A tryptophan near the C-terminus of the target, an SH3b domain-containing protein from Alternaria, offers a binder both a broad aromatic ring and a backbone open to hydrogen bonding. The binder here is a nanobody.

Target sequence: MKVTALALAFLTSTAFALDPTVARRDPAAEMEKRAVVGATVLVDGLRYRTCPKTSCTAPGQYAKGTKIKLSCYTRTDTTTVNGDKGWAKVSGGVGNGRWVAMAKGTYVTWDAPLNAC

Starting nanobody: QVQLVESGGGLVQAGGSLRLSCAASGFTSSPVKMAWFRRAPGKEREFVAAIHLPNDDTFYTDSVKGRFTISRDHAKNTVSLQMNSLRPEDTAVYYCAAIVWDSGTSPQSYYWGQGTRVTVSA

A model of the two together, with the target as the first chain:
């Protein structure tokens, strides 16, 4: 009884997850998923490219503050930009179907879940 | 261990003001942005405002533009939401969020505080 109660108390001590001040990591579980996500360009001259590589043609670029929409992201077979393989696909408007580097969130930002392609 | 502690919620009459605060600690690498989300009764959590930490650019959902202001105190590592001209439809639990860049999973991962309740009476 004494040893069993102590072992049970130790297992219930893992209930540190009940501490209301500990933040919970939840990648997107409590937000509505969407096929297209609104985004804002963070840098002047953000090029949109025909494929997710810096070697691909850049038909144009966005100014800082431009509102765009994104359909998905990829990290497969891409150029790494600022340590990030991630590139996002533009949906609709100027640059539709083109790709922008994400650069660890320094080039473009969004406030809803973005799906992988 | 990451902690996000919200404060400043309460009961206020329509047209009034409240200031929410969020103290953040325990990050091993800085978040890319801090944000406020809210959950009204019977609804999903929705975006309210964000501040991009490297350059302090701010972003707002349309229904709060011109009424709410997000800001941060670099010395205290806190993020605040000044809420003016409050309306009954602003009634919700407000959650502080920290958004971390993740190269191994979804590019944005969220840490959530426990929430602070805001009630706006007619």
């Amino acid at each position: 009884m004494k040893v069993t109660a102590l072992a049970l108390a130790f297992l219930t001590s893992t209930a540190f997850a009940l501490d209301p001040t500990v933040a919970r990591r939840d990648p997107a579980a409590e937000m509505e998923k969407r096929a297209v996500v609104g985004a804002t360009v963070l840098v002047d001259g953000l090029r949109y490219r025909t494929c997710p590589k810096t070697s691909c043609t850049a038909p144009g670029q966005y100014a800082k503050g431009t509102k765009i929409k994104l359909s998905c992201y990829t990290r497969t077979d891409t150029t790494t930009v600022n340590g990030d393989k991630g590139w996002a696909k533009v949906s609709g408007g100027v640059g539709n179907g083109r790709w922008v580097a994400m650069a660890k969130g320094t080039y473009v930002t969004w406030d809803a879940p973005l799906n992988a392609c | 261990q990451v902690q996000l502690v919200e404060s400043g919620g309460g009961l206020v009459q329509a047209g009034g003001s409240l200031r929410l605060s969020c103290a953040a600690s325990g990050f091993t690498s800085s978040p890319v942005k801090m944000a406020w989300f809210r959950r009204a009764p019977g609804k999903e959590r929705e975006f309210v405002a964000a501040i991009h930490l490297p350059n302090d650019d701010t972003f707002y959902t349309d229904s709060v533009k011109g009424r709410f202001t997000i800001s941060r105190d670099h010395a205290k590592n806190t993020v605040s939401l000044q809420m003016n001209s409050l309306r009954p439809e602003d009634t919700a639990v407000y959650y502080c969020a920290a958004i971390v860049w993740d190269s191994g999973t979804s590019p944005q991962s969220y840490y959530w505080g426990q929430g602070t309740r805001v009630t706006v009476s007619a």

All structures and effects on binding described here come from a predictive model, not from experiment. Residues are numbered sequentially along each chain, without an antibody numbering scheme.

At the start, Trp101, Pro107 and Gln108 of the nanobody's CDR3 loop gather around that tryptophan, target Trp110. CDR2 lies near target Leu42 and Lys64, while the framework meets the target's stretch from Thr21 to Met31. Each round alters the baseline, the best nanobody so far, and is judged against it.

Round 1 changes Trp101 to Tyr in CDR3, and predicted binding is much weaker. The tryptophan hydrogen-bonds to target Asp84 and nestles against target Met102, Lys104, Gly105 and Trp110. The tyrosine variant cannot be placed reliably on the target, so no new contacts are available to explain the loss. Trp101 stays.

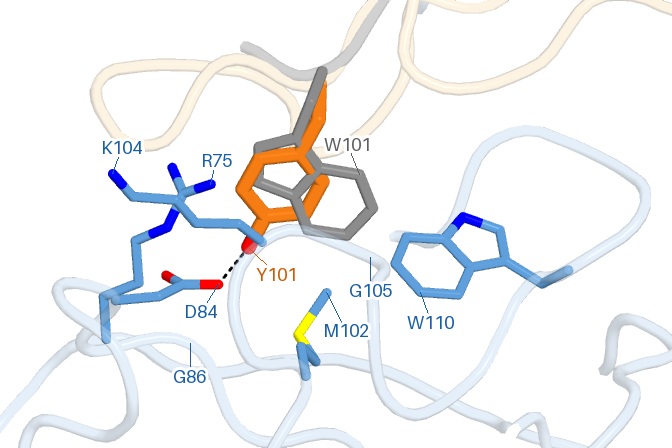
Trp101 to Tyr, with the old side chain in gray, the new one in orange, and target residues including Asp84, Met102 and Trp110 in blue. Each close-up shows one of several predicted models, with close polar atoms joined by dashes; some don't hold up in repeat predictions, and the text doesn't count them.

Round 2 combines Asn55 to Thr in CDR2 with Ser109 to Ile in CDR3, and the pair is computed to be favorable. Asn55 only grazes target Lys64, and threonine finds no lasting partner. Ser109 skims target Arg25 and Pro27, whereas isoleucine rests against Arg25. Nonpolar contact with the arginine's long side chain may explain the gain, though neither change is tested alone. Both enter the baseline.

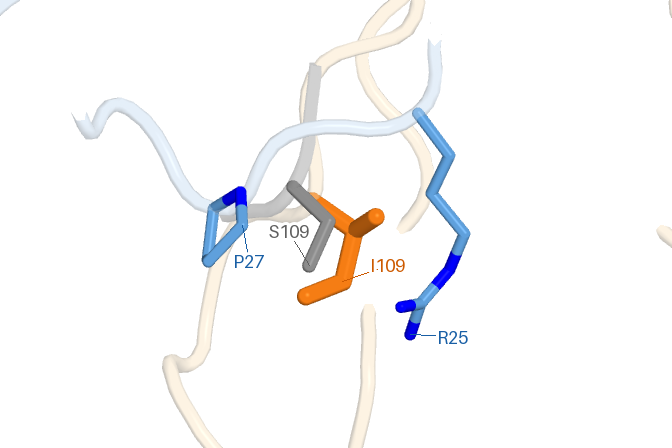
Ser109 to Ile, beside target Arg25 and Pro27.

In round 3, Pro107 to Ser in CDR3 is computed to be strongly unfavorable. Proline fits against target Tyr73, Met102 and Trp110, while serine keeps no steady contact and the loop's backbone bonds to target Arg75 rearrange. The proline, which is retained, probably supplies both a hydrophobic surface and a restraint on loop shape.

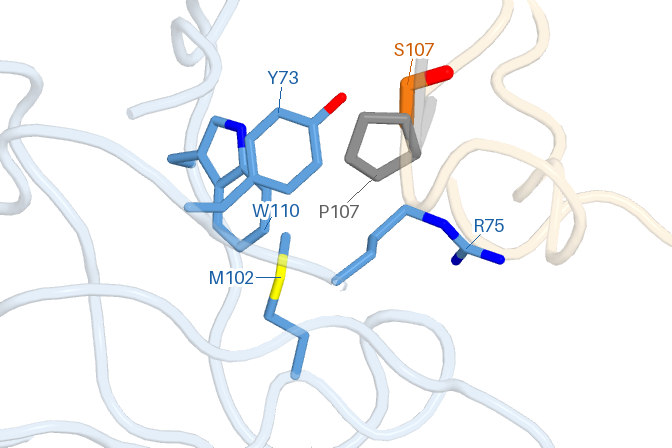
Pro107 to Ser, among target Tyr73, Arg75, Met102 and Trp110.

Round 4 lengthens Asp102 to Glu in CDR3, giving weaker predicted binding. Both residues hydrogen-bond to target Arg75 through their backbone, and glutamate adds a salt bridge to target Arg25 that aspartate no longer makes in this baseline. The contacts do not explain the decline, but they show that an added ion pair need not help.

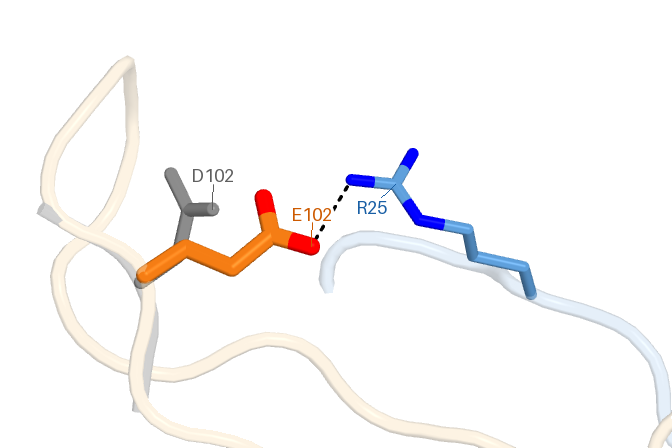
Asp102 to Glu, next to target Arg25.

With Gln108 to Lys in round 5, predicted binding is weaker. Like glutamine, lysine lies against target Trp110 and hydrogen-bonds to its backbone. Nearby in CDR3, however, Pro107 loses touch with target Met102, and a backbone bond to target Arg75 passes from binder Thr105 to Gly104. The cost may lie in this disturbance of the loop.

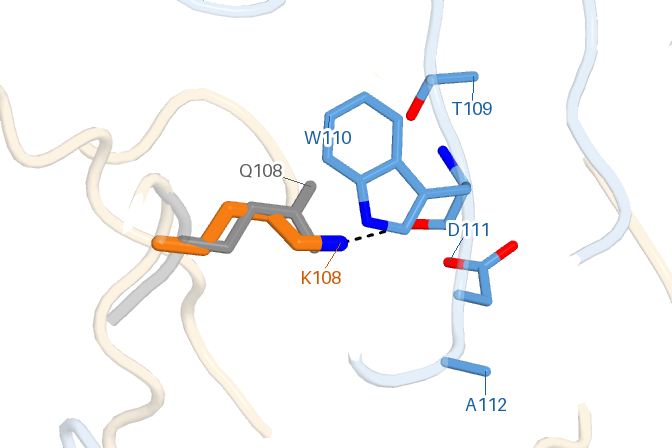
Gln108 to Lys, alongside target Thr109, Trp110, Asp111 and Ala112.

Round 6 changes Ser103 to Trp in CDR3, which is computed to be highly unfavorable. The serine's backbone bond to target Arg75 gives way to packing against target Gly83, Asp84 and Lys104. Meanwhile binder Trp101 stops packing against Asp84, and binder Gln108 loses its bond to the backbone of target Trp110. The added ring appears to compete for space with its neighbors.

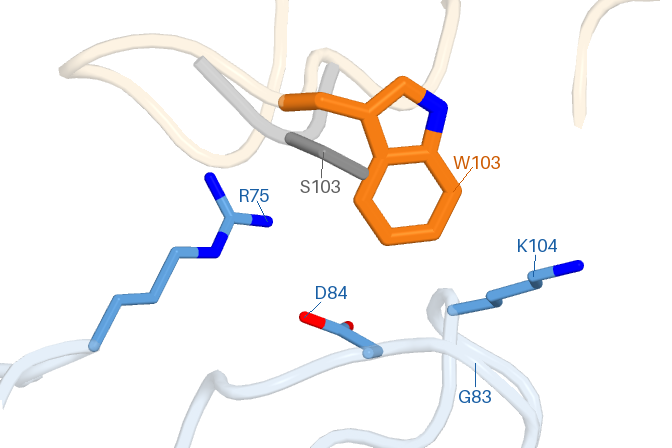
Ser103 to Trp, with target Arg75, Gly83, Asp84 and Lys104.

Asp102 to Tyr, in round 7, makes predicted binding weaker. Tyrosine keeps the backbone bond to target Arg75, but its ring gains no contact. Other backbone bonds in CDR3 shift, and binder Gln108 again loses its bond to target Trp110, suggesting that the loop is unsettled with little in return. Asp102 remains.

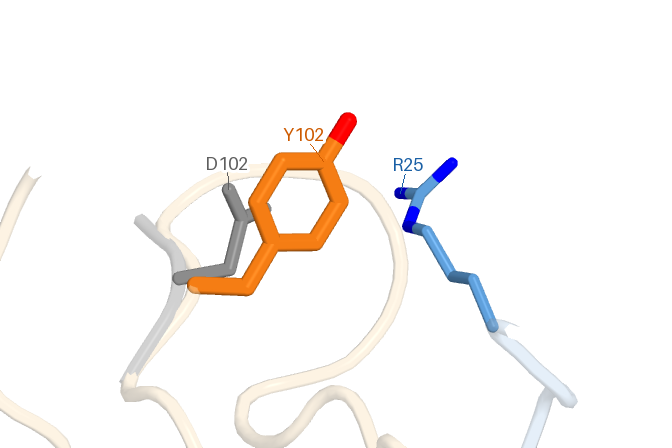
Asp102 to Tyr, near target Arg25.

Round 8 enlarges Ile109 to Trp in CDR3, and predicted binding is far weaker. Isoleucine leans on target Arg25, whereas the variant has no dependable bound arrangement. The indole may be too large for this spot, although no contacts are available to confirm it.

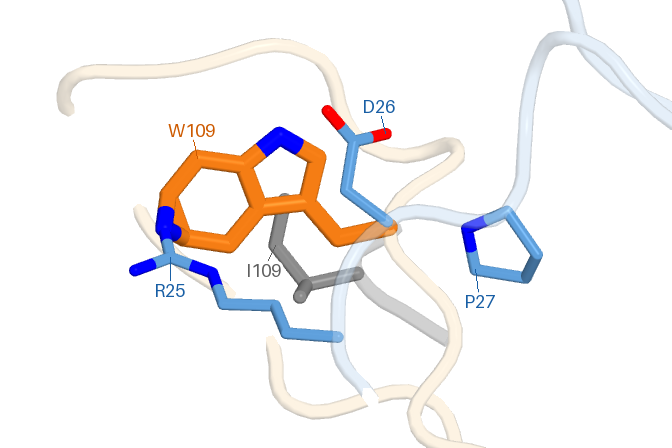
Ile109 to Trp, beside target Arg25, Asp26 and Pro27.

Round 9 pairs Trp101 to Tyr with Ser103 to Glu, a combination computed to be very unfavorable. Tyrosine keeps the hydrogen bond to target Asp84 but misses target Met102. Glutamate preserves the backbone bond to target Arg75 and forms a salt bridge with target Lys104. Binder Gln108 gains contacts, yet salt bridges disappear between binder Lys33 and target Asp111, and from binder Arg39 and Arg45 to target Glu30. This round alone cannot divide the blame, and the pair is dropped.

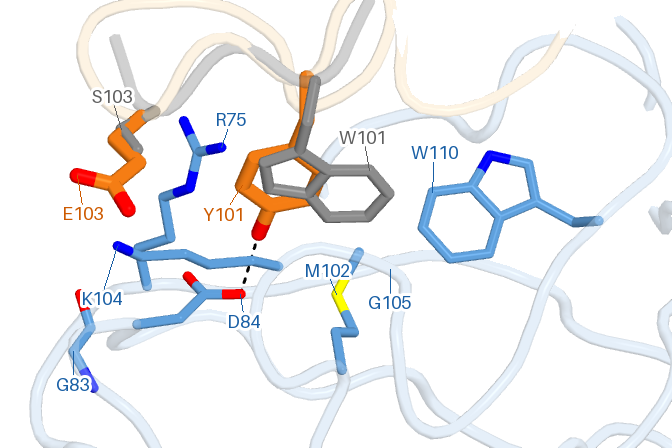
Trp101 to Tyr and Ser103 to Glu, with target residues including Arg75, Asp84, Met102 and Lys104.

In round 10, Thr105 to Ser in CDR3 leaves predicted binding about the same. Either residue bonds to target Arg75 through its backbone, so threonine's extra methyl group seems to matter little. The baseline keeps Thr105.

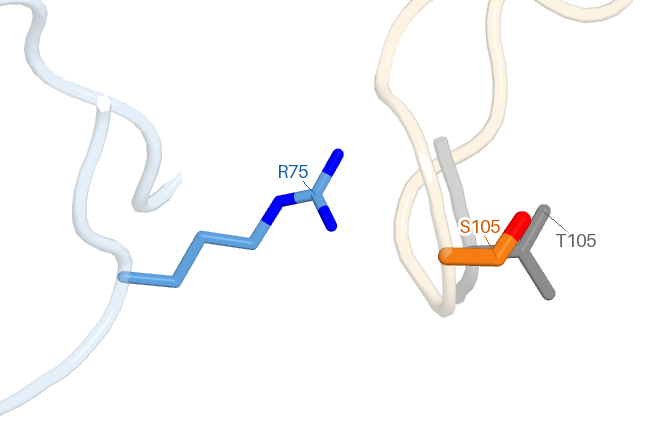
Thr105 to Ser, next to target Arg75.

Round 11 joins Asp57 to Tyr in CDR2 with Gln108 to Val in CDR3, and predicted binding is much weaker. Position 57 trades a salt bridge with target Lys64 for packing on the same residue. Valine, whose side chain cannot hydrogen-bond, gives up glutamine's hold on target Trp110 and merely brushes target Pro27. That loss is a plausible cause, but the effects of the two changes cannot be separated.

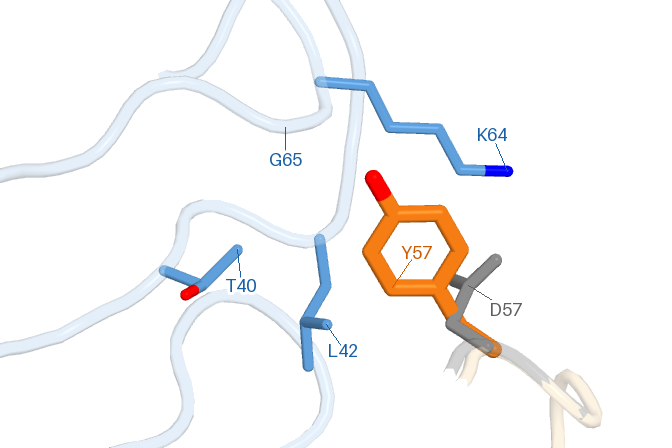
Asp57 to Tyr, among target Thr40, Leu42, Lys64 and Gly65.

Round 12 applies Trp101 to Tyr alone, now on the baseline carrying Thr55 and Ile109, and it is computed to be favorable. Tyrosine, also an aromatic hydrogen-bond donor, reproduces the bond to target Asp84 and the packing with target Met102, Lys104, Gly105 and Trp110. Binder Val32 now reaches Gly105, while binder Gln108 bonds to Trp110's side chain instead of its backbone and meets target Pro113. Binder Lys33 and Phe47 lose contact with target Asp111.

The smaller ring may let its neighbors settle differently. Since the same change fares badly in round 1, its value appears to depend on the round 2 changes, and the loss in round 9 now points to Glu103, at least alongside tyrosine. Tyr101 joins the baseline.

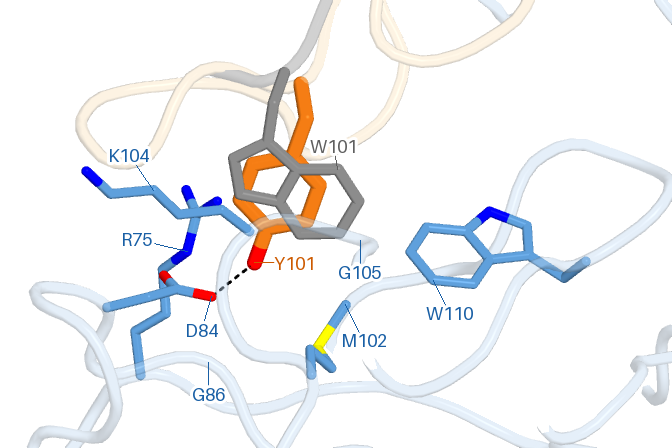
Trp101 to Tyr, with target residues including Asp84, Met102, Lys104, Gly105 and Trp110.

In round 13, Gln108 to Ile is computed to be strongly unfavorable. In this baseline, glutamine lies against target Pro113 and hydrogen-bonds to target Trp110 and the backbone of target Leu114. The variant yields no trustworthy complex, plausibly because a branched hydrocarbon cannot replace those bonds.

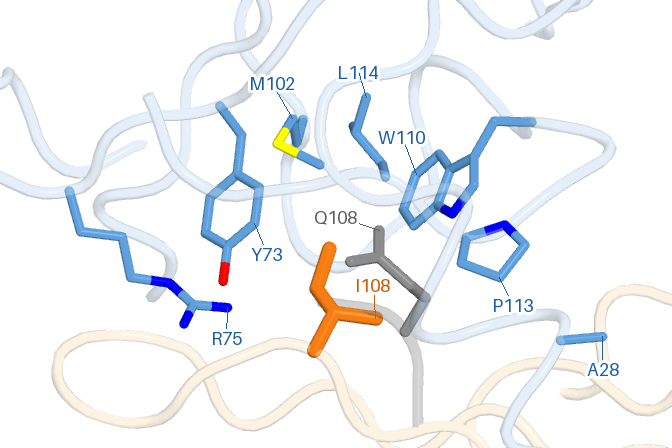
Gln108 to Ile, with target residues including Trp110, Pro113 and Leu114.

Round 14 tries Gln108 to Leu, and predicted binding is again far weaker. Leucine is closer to glutamine in shape, yet this variant also lacks a reliable placement. The amide's bonds to target Trp110 and Leu114 seem to provide something that bulk alone cannot, and Gln108 stays.

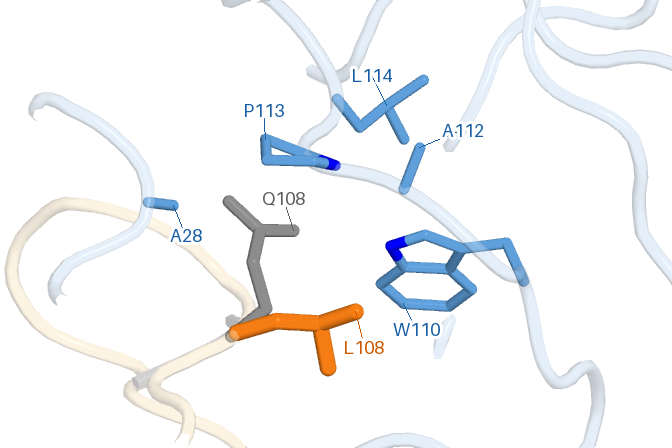
Gln108 to Leu, near target Ala28, Trp110, Ala112, Pro113 and Leu114.

Round 15 changes Asp57 to Met in CDR2, and predicted binding is stronger. The salt bridge to target Lys64 is replaced by packing against both Lys64 and target Leu42. Surface ion pairs often yield little because water competes for the charges, whereas flexible methionine may cover the leucine and the lysine's hydrocarbon stem together. Met57 is carried forward.

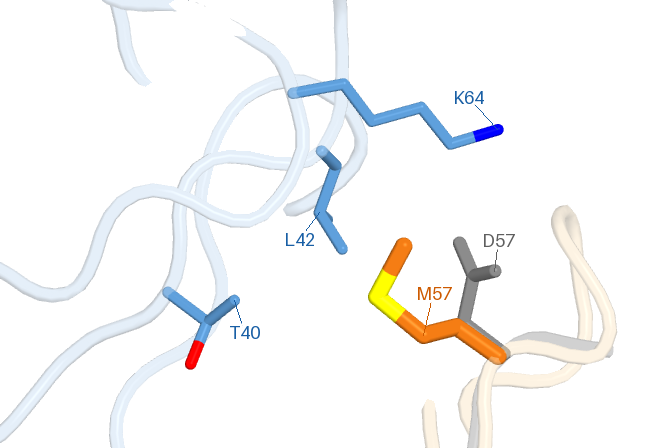
Asp57 to Met, beside target Thr40, Leu42 and Lys64.

In round 16, Phe59 to His in CDR2 is computed to be highly unfavorable. Phenylalanine spans target Thr40 and Thr109. Histidine keeps Thr40 and gains a hydrogen bond to target Lys67, but loses Thr109. The new bond apparently cannot make up for the larger, more hydrophobic ring.

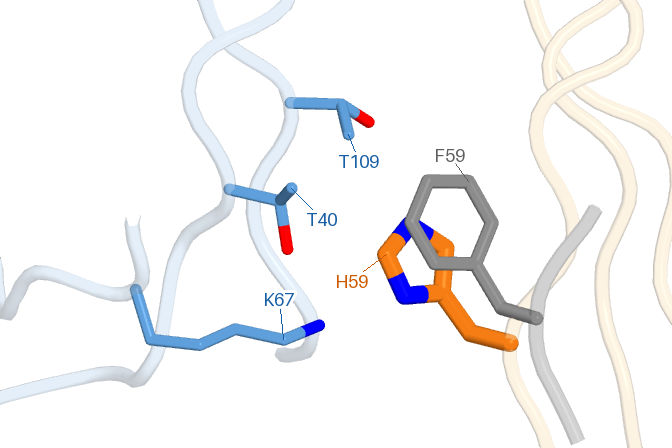
Phe59 to His, with target Thr40, Lys67 and Thr109.

Round 17 combines Val32 to His in CDR1 with Tyr101 to Glu in CDR3, making predicted binding much weaker. In the baseline, both positions touch target Gly105, and the tyrosine bonds to target Asp84. No credible bound structure emerges for the variant. Glutamate would remove the ring and bring negative charge near Asp84, while histidine might crowd Gly105, so either or both could be responsible.

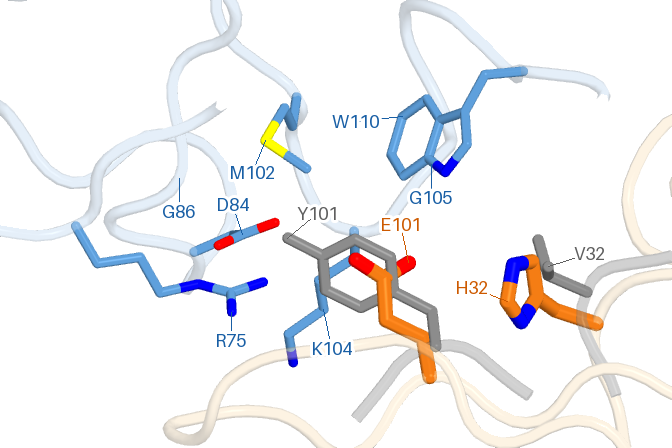
Tyr101 to Glu and Val32 to His, with target residues including Asp84, Gly105 and Trp110.

The best design overall is the baseline from round 15, with far stronger predicted binding than the start. It carries Asn55 to Thr, Asp57 to Met, Trp101 to Tyr and Ser109 to Ile, and its interface is modelled with confidence.

Final nanobody: QVQLVESGGGLVQAGGSLRLSCAASGFTSSPVKMAWFRRAPGKEREFVAAIHLPTDMTFYTDSVKGRFTISRDHAKNTVSLQMNSLRPEDTAVYYCAAIVYDSGTSPQIYYWGQGTRVTVSA

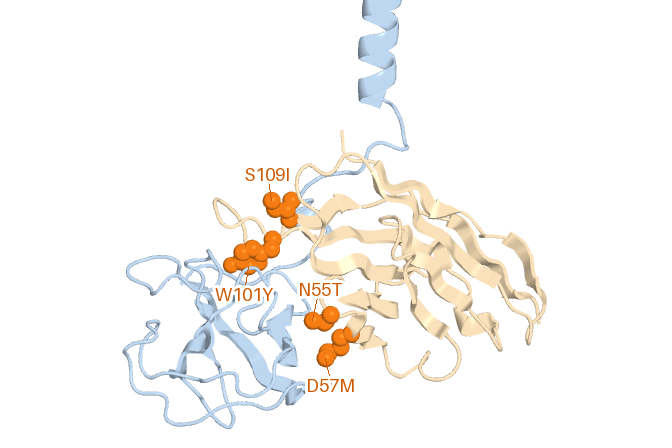
The whole final complex, with the target in pale blue, the nanobody in pale orange and the side chains that differ from the start as orange spheres.

Against this target, the predictions favor a CDR3 fitted closely around target Trp110. Binder position 101 calls for an aromatic residue that hydrogen-bonds to target Asp84, with tyrosine preferred once Thr55 and Ile109 are present. Proline suits binder position 107, against target Tyr73, Met102 and Trp110, and glutamine suits 108, where its amide reaches target Trp110 and Leu114. Binder positions 102, 103 and 105 hold target Arg75 through their backbone and do best with short side chains, while a medium-sized hydrophobic residue at 109 rests on target Arg25. In CDR2, the predictions favor nonpolar coverage, with Met57 over target Leu42 and Lys64 and Phe59 over target Thr40 and Thr109.

They disfavor tryptophan at binder positions 103 and 109, larger residues at 102, serine at 107, and lysine or aliphatic residues at 108. They also warn against counting a new salt bridge or hydrogen bond as a gain in itself, especially when existing packing is lost to make it.